Side chains at the interface of a minibinder and a carrier domain protein

The target was a carrier domain-containing protein from Actinomycetes, possibly a single domain of it: MTEAVADPRTEQEVRQTIREIVAEVAPEGTDDDVSSTMHLVDDLAFHSLSLLELAFTLEDEFDLPPIDEDIARSIVIVADVEQHVVDELAGRGELAAAQ

The starting design was a minibinder of 94 residues: SHEAVERAYDEIKAEWTRPANEPALKRIAEKFFAKFRAFYREQGGRLLTDVLSREEYDRALIDIGKEALSEEGVRVNDTEALAFSNYLIAYLVN

A model of the two together, with the target as the first chain:
Amino acid sequence: MTEAVADPRTEQEVRQTIREIVAEVAPEGTDDDVSSTMHLVDDLAFHSLSLLELAFTLEDEFDLPPIDEDIARSIVIVADVEQHVVDELAGRGELAAAQ
Amino acid sequence: SHEAVERAYDEIKAEWTRPANEPALKRIAEKFFAKFRAFYREQGGRLLTDVLSREEYDRALIDIGKEALSEEGVRVNDTEALAFSNYLIAYLVN
């Protein structure tokens, strides 16, 4: 059971959590580690529903505002997802210092 | 049918990519995704692929699409609603 409020996560921890979420949501699953360079559609078989589920799962995990269409259109690889969440958390002052 | 939805999708894409429609499309999309998020949360925040059949998913898209469109004065039948909902999803992620 995760705590309701914990110490803020570092950028590295956020990126790792995102990769774990991507692996869980991926339509066909994966038993390999997801890498930041993987293509959501081409490498991980995401489609419209799974992309929406990814977005909603990330919103719940990180308490994000709804993703707008400009941001969604820029998201192609896992690193794009990571960067968007990191930027949002950084803008809210919710990233811990490294280590 | 799949063919009818595909024809409706093509017609919707042709009409709604026109620049004059962009402000209305953005408003419809915002309403659609707010309603879809609410629906996702009604299912307990679980993956919809884990909890819904294809038929249940299509029904949800039809209902949500009709509601979002009607708030902007656009009336559609079930085929058009499903096609529009698929177009809105592609609009967001594409």

The site was mostly helical. It combined a nonpolar patch, formed by the target's L49, L51, L52 and F56, with the acidic residues E53, E59, D60, E69 and D70. The binder met it with helix 2, the loop that follows, one residue of helix 3 and the end of helix 4. All structures and binding outcomes came from a computer model, not from measurement. Each variant was built on the best design so far, the incumbent, and compared with it.

The first variant was R37K, in helix 2. The binder's arginine lay against the target's F56, E59 and P66 and formed a salt bridge with E59. Swapping in lysine left an about equally good binder in the prediction, so the starting design stayed. K37 kept the F56 contact, lost P66 and paired with both E59 and D60. The added charge pairing may have offset the lost packing.

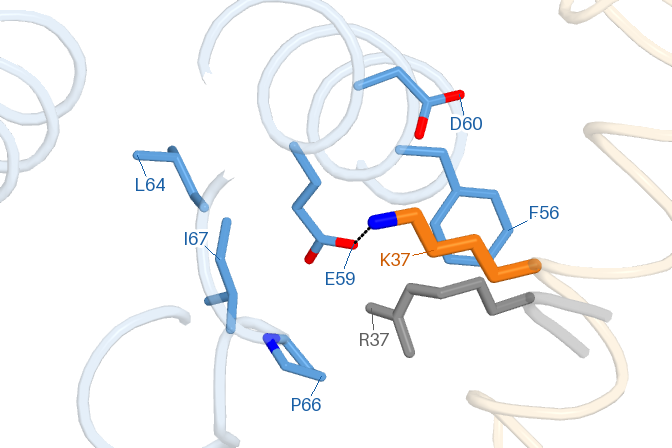
R37K, with the old side chain in gray, the new one in orange, and target residues including F56, E59, D60 and P66 in blue. In every panel, a dashed line is a polar contact in that particular model; the text follows the consensus of the predictions, so the two can differ.

R41E lay one turn further along helix 2, where the arginine formed salt bridges with the target's E59 and D60. With glutamate there, predicted binding dropped, and the mutation was set aside. The model could not place this variant reliably, but a carboxylate facing two others would be expected to turn attraction into repulsion.

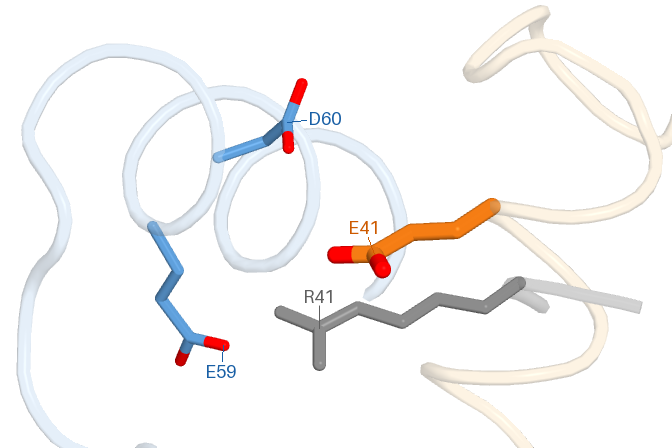
R41E beside the target's E59 and D60.

Y40W changed a helix 2 tyrosine that rested on the target's F56 and hydrogen-bonded to T57. When it was modeled, the complex was stabilized, and this variant became the incumbent. W40 lay across the target's E53, F56, T57 and D60, and the binder's F36 gained a contact with the target's L49. The broader indole ring probably covered enough extra surface to outweigh the lost hydrogen bond.

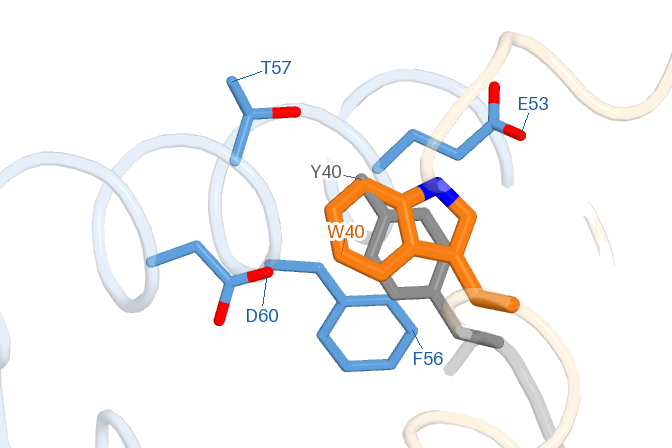
Y40W with the target's E53, F56, T57 and D60.

R37M came next, on the design now carrying W40. Here the arginine touched the target's F56 and P66 and paired with E59. Methionine left a much weaker predicted binder and was not kept. No trustworthy arrangement of the complex emerged. Methionine is long and flexible but uncharged, which suggested that reach alone could not replace the salt bridge.

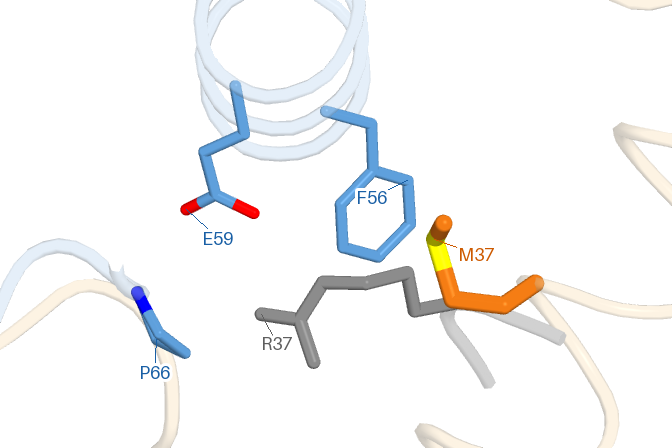
R37M with the target's F56, E59 and P66.

Y57Q altered helix 3, where the binder's tyrosine leaned on the target's L49. Binding fell sharply, according to the model, and Y57 stayed. The variant's placement was too uncertain to read contacts from. A smaller, polar amide would likely make a poorer cover for leucine than an aromatic ring, so even a residue with a single partner appeared to matter greatly.

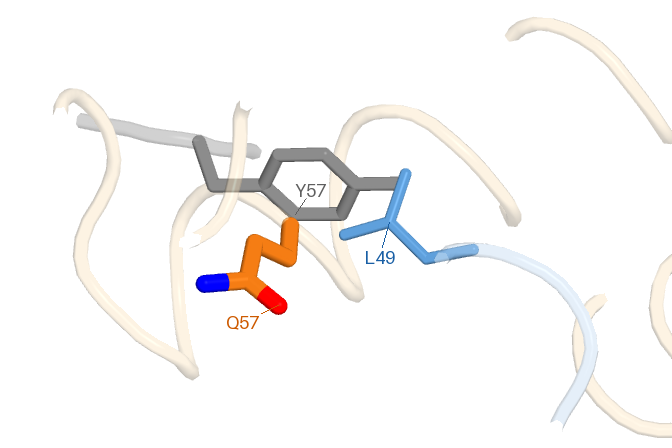
Y57Q beside the target's L49.

R37I replaced the binder arginine that met the target's F56, E59 and P66 with a branched hydrocarbon. The modeled complex was strongly destabilized, and the incumbent stood. There was no dependable structure to inspect, but isoleucine, like methionine, offers E59 no positive partner, and that was the likely cost.

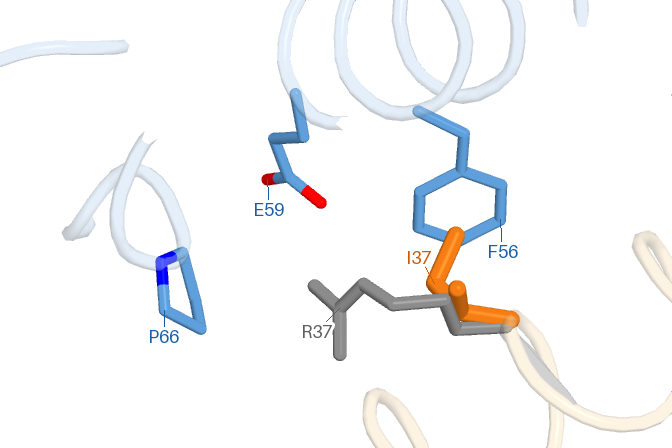
R37I laid onto the earlier design's pose, with the target's F56, E59 and P66.

R37W put a large aromatic ring in place of the same arginine, with its packing against the target's F56 and P66 and its bridge to E59. The swap gave a far weaker binder in the prediction and was discarded. The model settled on no clear binding mode. Flexible, branched and aromatic side chains had now all failed here, pointing to their shared lack of charge more than to any one shape.

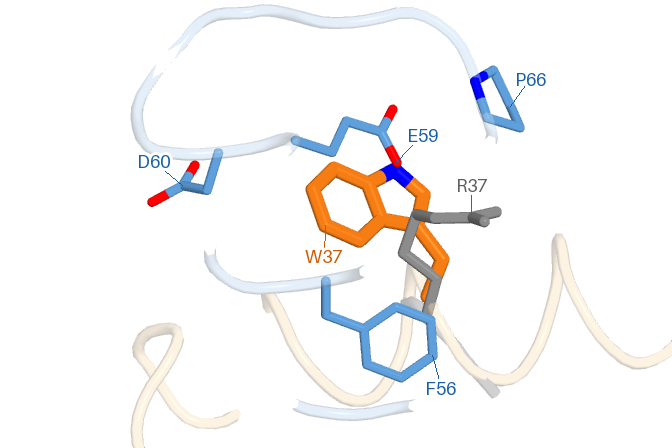
R37W with the target's F56, E59, D60 and P66.

L48Y sat in the loop after helix 2, where the binder's leucine hydrogen-bonded through its backbone to the target's E53. With tyrosine, computed binding declined, so leucine was retained. Y48 only grazed the target's P27, L49 and E53. Elsewhere the binder's L92 gained a contact with the target's D68, but its F36 and L47 lost their hold on the target's L49 and V25, respectively. The larger ring seemed to disturb nearby packing while adding little of its own.

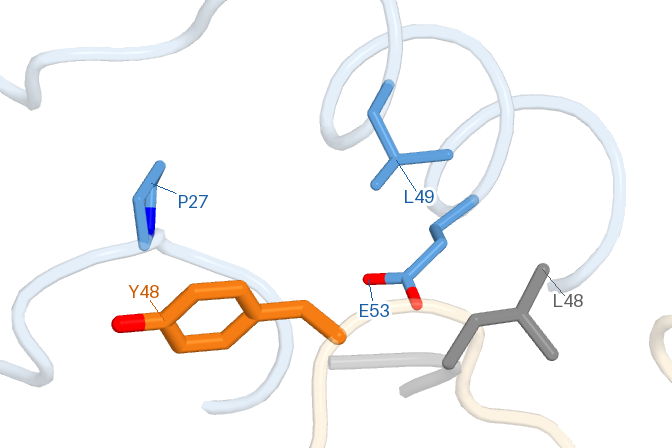
L48Y with the target's P27, L49 and E53.

F36V changed the helix 2 phenylalanine that lay over the target's L49, L52 and F56. When valine was modeled, the complex was greatly destabilized, and F36 stayed. The new contacts could not be assigned with confidence. Valine is also nonpolar, but it was probably too short to span the patch that the ring had covered.

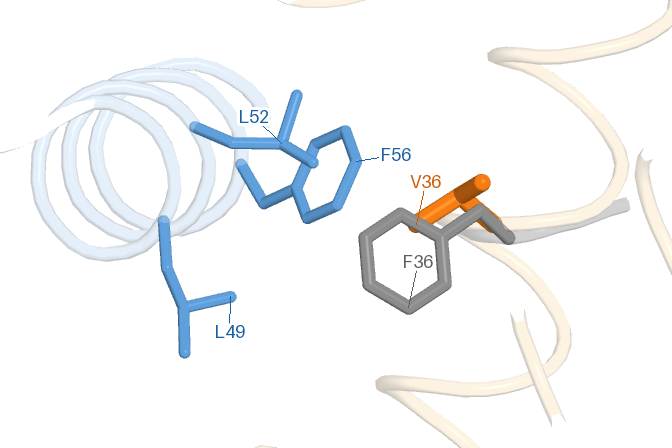
F36V with the target's L49, L52 and F56.

L47F concerned a loop leucine that nestled against the target's V25 and E53. Swapping in phenylalanine left a weaker predicted binder, and the incumbent was unchanged. F47 still touched E53 but met the target's E24 instead of V25. Trading a nonpolar partner for an acidic one plausibly suited a hydrophobic side chain less well.

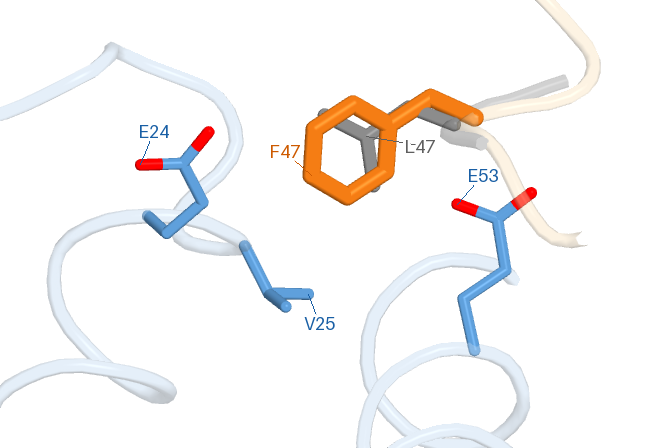
L47F with the target's E24, V25 and E53.

R46H changed the neighboring loop residue, an arginine that only brushed the target's E53. Binding held about steady in the model, and the mutation was not carried forward. H46 was just as marginal to E53, so there was probably little interaction to lose or gain.

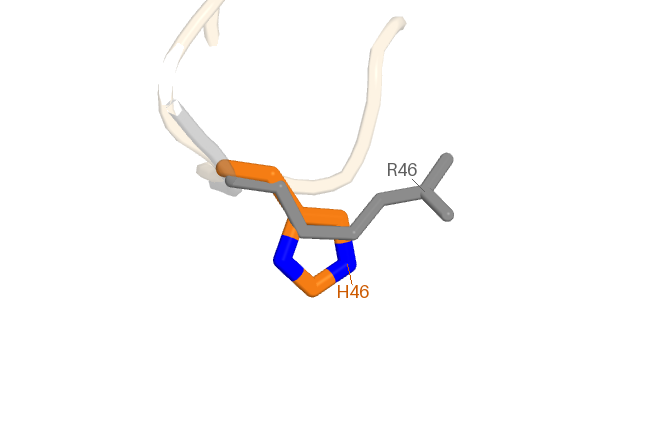
R46H, with no target residue near enough to be drawn.

K26T lay early in helix 2, where the lysine formed a salt bridge with the target's E69. The modeled complex was destabilized, and lysine was kept. T26 made no consistent contact with the target. Being short and neutral, threonine presumably had neither the reach nor the charge to engage the glutamate.

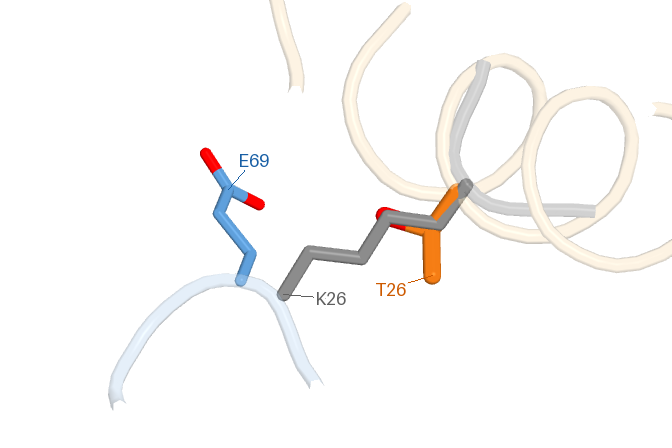
K26T with the target's E69.

R37K was then tried again, this time alongside W40, with the arginine still touching the target's F56 and P66 and bridging to E59. The swap left a stronger predicted binder, and R37K/Y40W became the incumbent. K37 rested on F56 and paired with both E59 and D60. The binder's L48 also gained a contact with the target's L49, and its L92 with the target's I67. Keeping the positive charge likely separated lysine from the uncharged replacements. Its own contacts, however, matched those in the first variant and did not explain why it helped only now. The same mutation could evidently rank differently once a neighbor had changed.

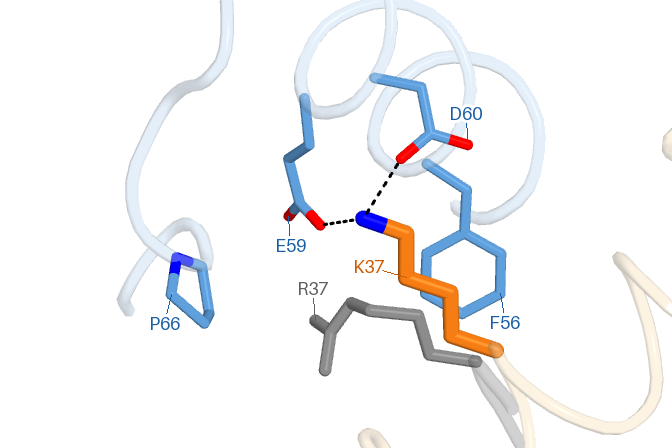
R37K with the target's F56, E59, D60 and P66.

F33R changed a helix 2 phenylalanine whose only partner was the target's L52. Predicted binding rose sharply, and F33R/R37K/Y40W became the incumbent. R33 lay along the target's F56 and P66, formed a salt bridge with E59 and hydrogen-bonded to the backbone of I67. The binder's I89 and L92 now covered the target's L52, and its K26 added a bridge to the target's D70, although the contacts just gained by the binder's L48 and L92 were lost. Arginine probably suited this border between nonpolar and acidic surface because its carbon chain can pack while its tip supplies charge and hydrogen bonds.

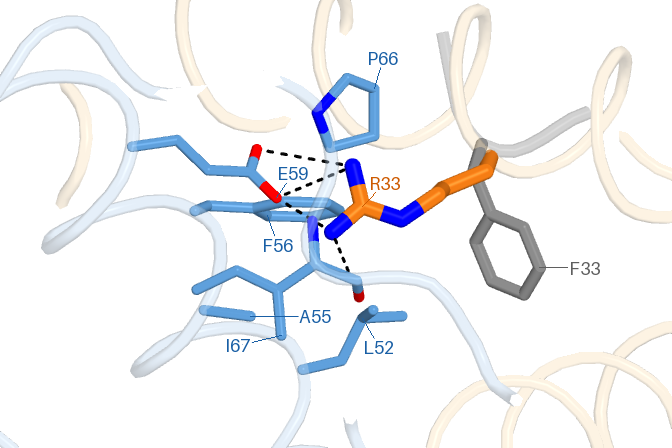
F33R with target residues including L52, F56, E59, P66 and I67.

K26R changed the binder lysine that now paired with the target's E69 and D70. When it was modeled, the complex was essentially unaffected, and K26 stayed. R26 kept both salt bridges but also came near the like charge of the target's R73. Taken with the threonine result, this suggested that the position needed a long, positive side chain, and that either one would serve.

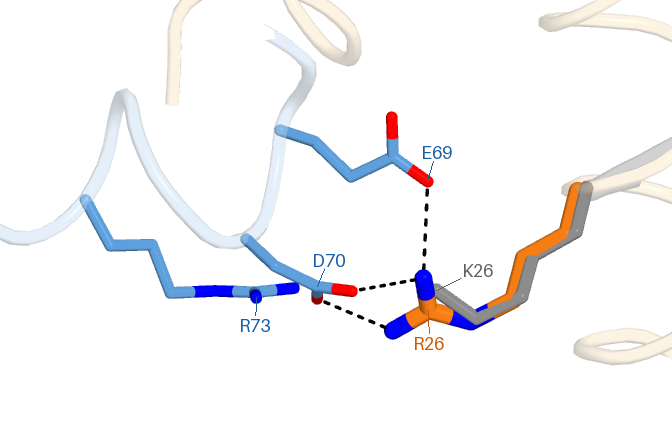
K26R with the target's E69, D70 and R73.

R46Q returned to the loop arginine that skimmed the target's E53. Glutamine left a binder predicted to be about as good, and it was not adopted. Q46 likewise made only glancing contact with E53. As with histidine, the position seemed to lie too far out to contribute much.

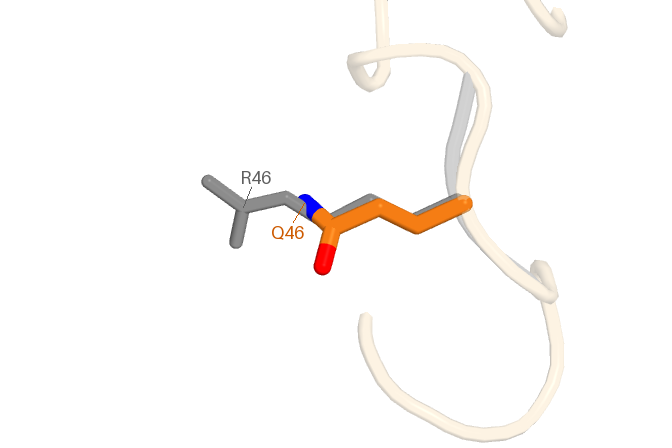
R46Q, with no target residue close enough to appear.

Y91H sat in helix 4, where the tyrosine both lay against the target's E69 and hydrogen-bonded to it. Computed binding stayed roughly level, and the incumbent remained. H91 scarcely reached E69, and the binder's K26 lost its bridge to the target's D70. Those interactions apparently added little.

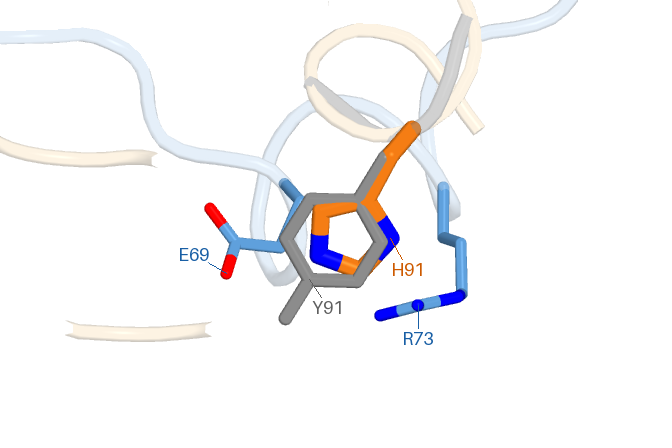
Y91H with the target's E69 and R73.

Y91F removed just the hydroxyl from that tyrosine, with its packing and hydrogen bond to the target's E69. The modeled complex was about as stable as before, and Y91 was kept. F91 still lay against E69, and the binder's L47 picked up a contact with the target's E53. Together with the histidine variant, this implied that the hydrogen bond was dispensable.

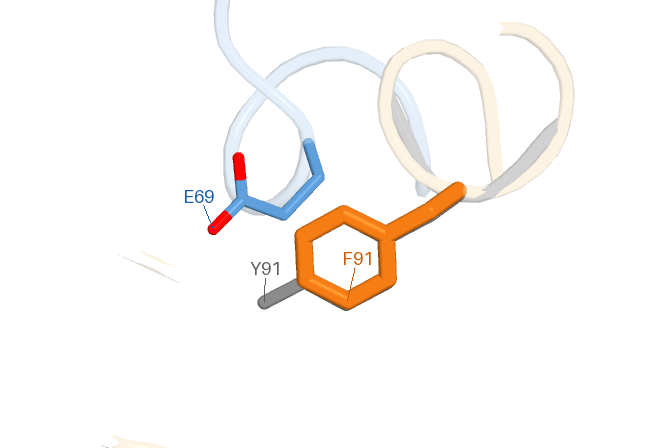
Y91F with the target's E69 and R73.

The best design overall was F33R/R37K/Y40W, which had a confidently modeled interface and ranked far above the start in predicted binding: SHEAVERAYDEIKAEWTRPANEPALKRIAEKFRAKFKAFWREQGGRLLTDVLSREEYDRALIDIGKEALSEEGVRVNDTEALAFSNYLIAYLVN

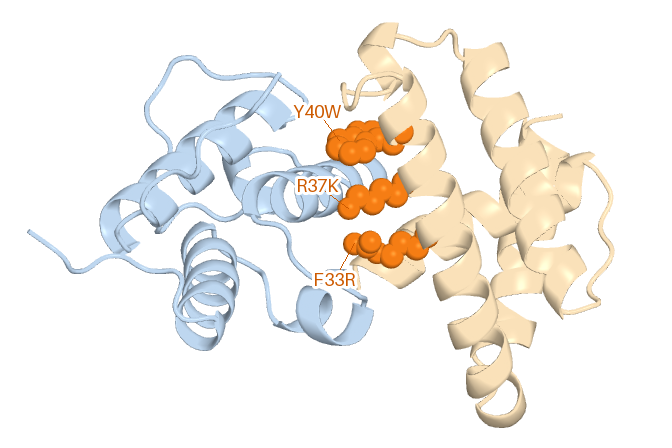
The whole final complex, with the target in pale blue, the binder in pale orange and the side chains that differ from the start as orange spheres.

The predictions favored a binder whose helix 2 combined broad rings with positive charge. The binder's F36 covered the target's L49, L52 and F56, while its W40 spread over the target's E53, F56 and T57. Beside them, the binder's R33, K37 and R41 engaged the target's E59 and D60, and lysine or arginine at binder position 26 reached the target's E69 and D70.

Beyond that helix, the predictions favored tyrosine at binder position 57, against the target's L49, and leucines over aromatic rings at loop positions 47 and 48. The binder's I89, L92 and V93 gathered around the target's L52, though no variant tested them, and positions 46 and 91 tolerated the replacements tried. The changes to avoid, by the model's account, were removing the positive charge at binder position 26 or 37, reversing it at 41, and giving up the ring at 36 or 57 for a smaller side chain.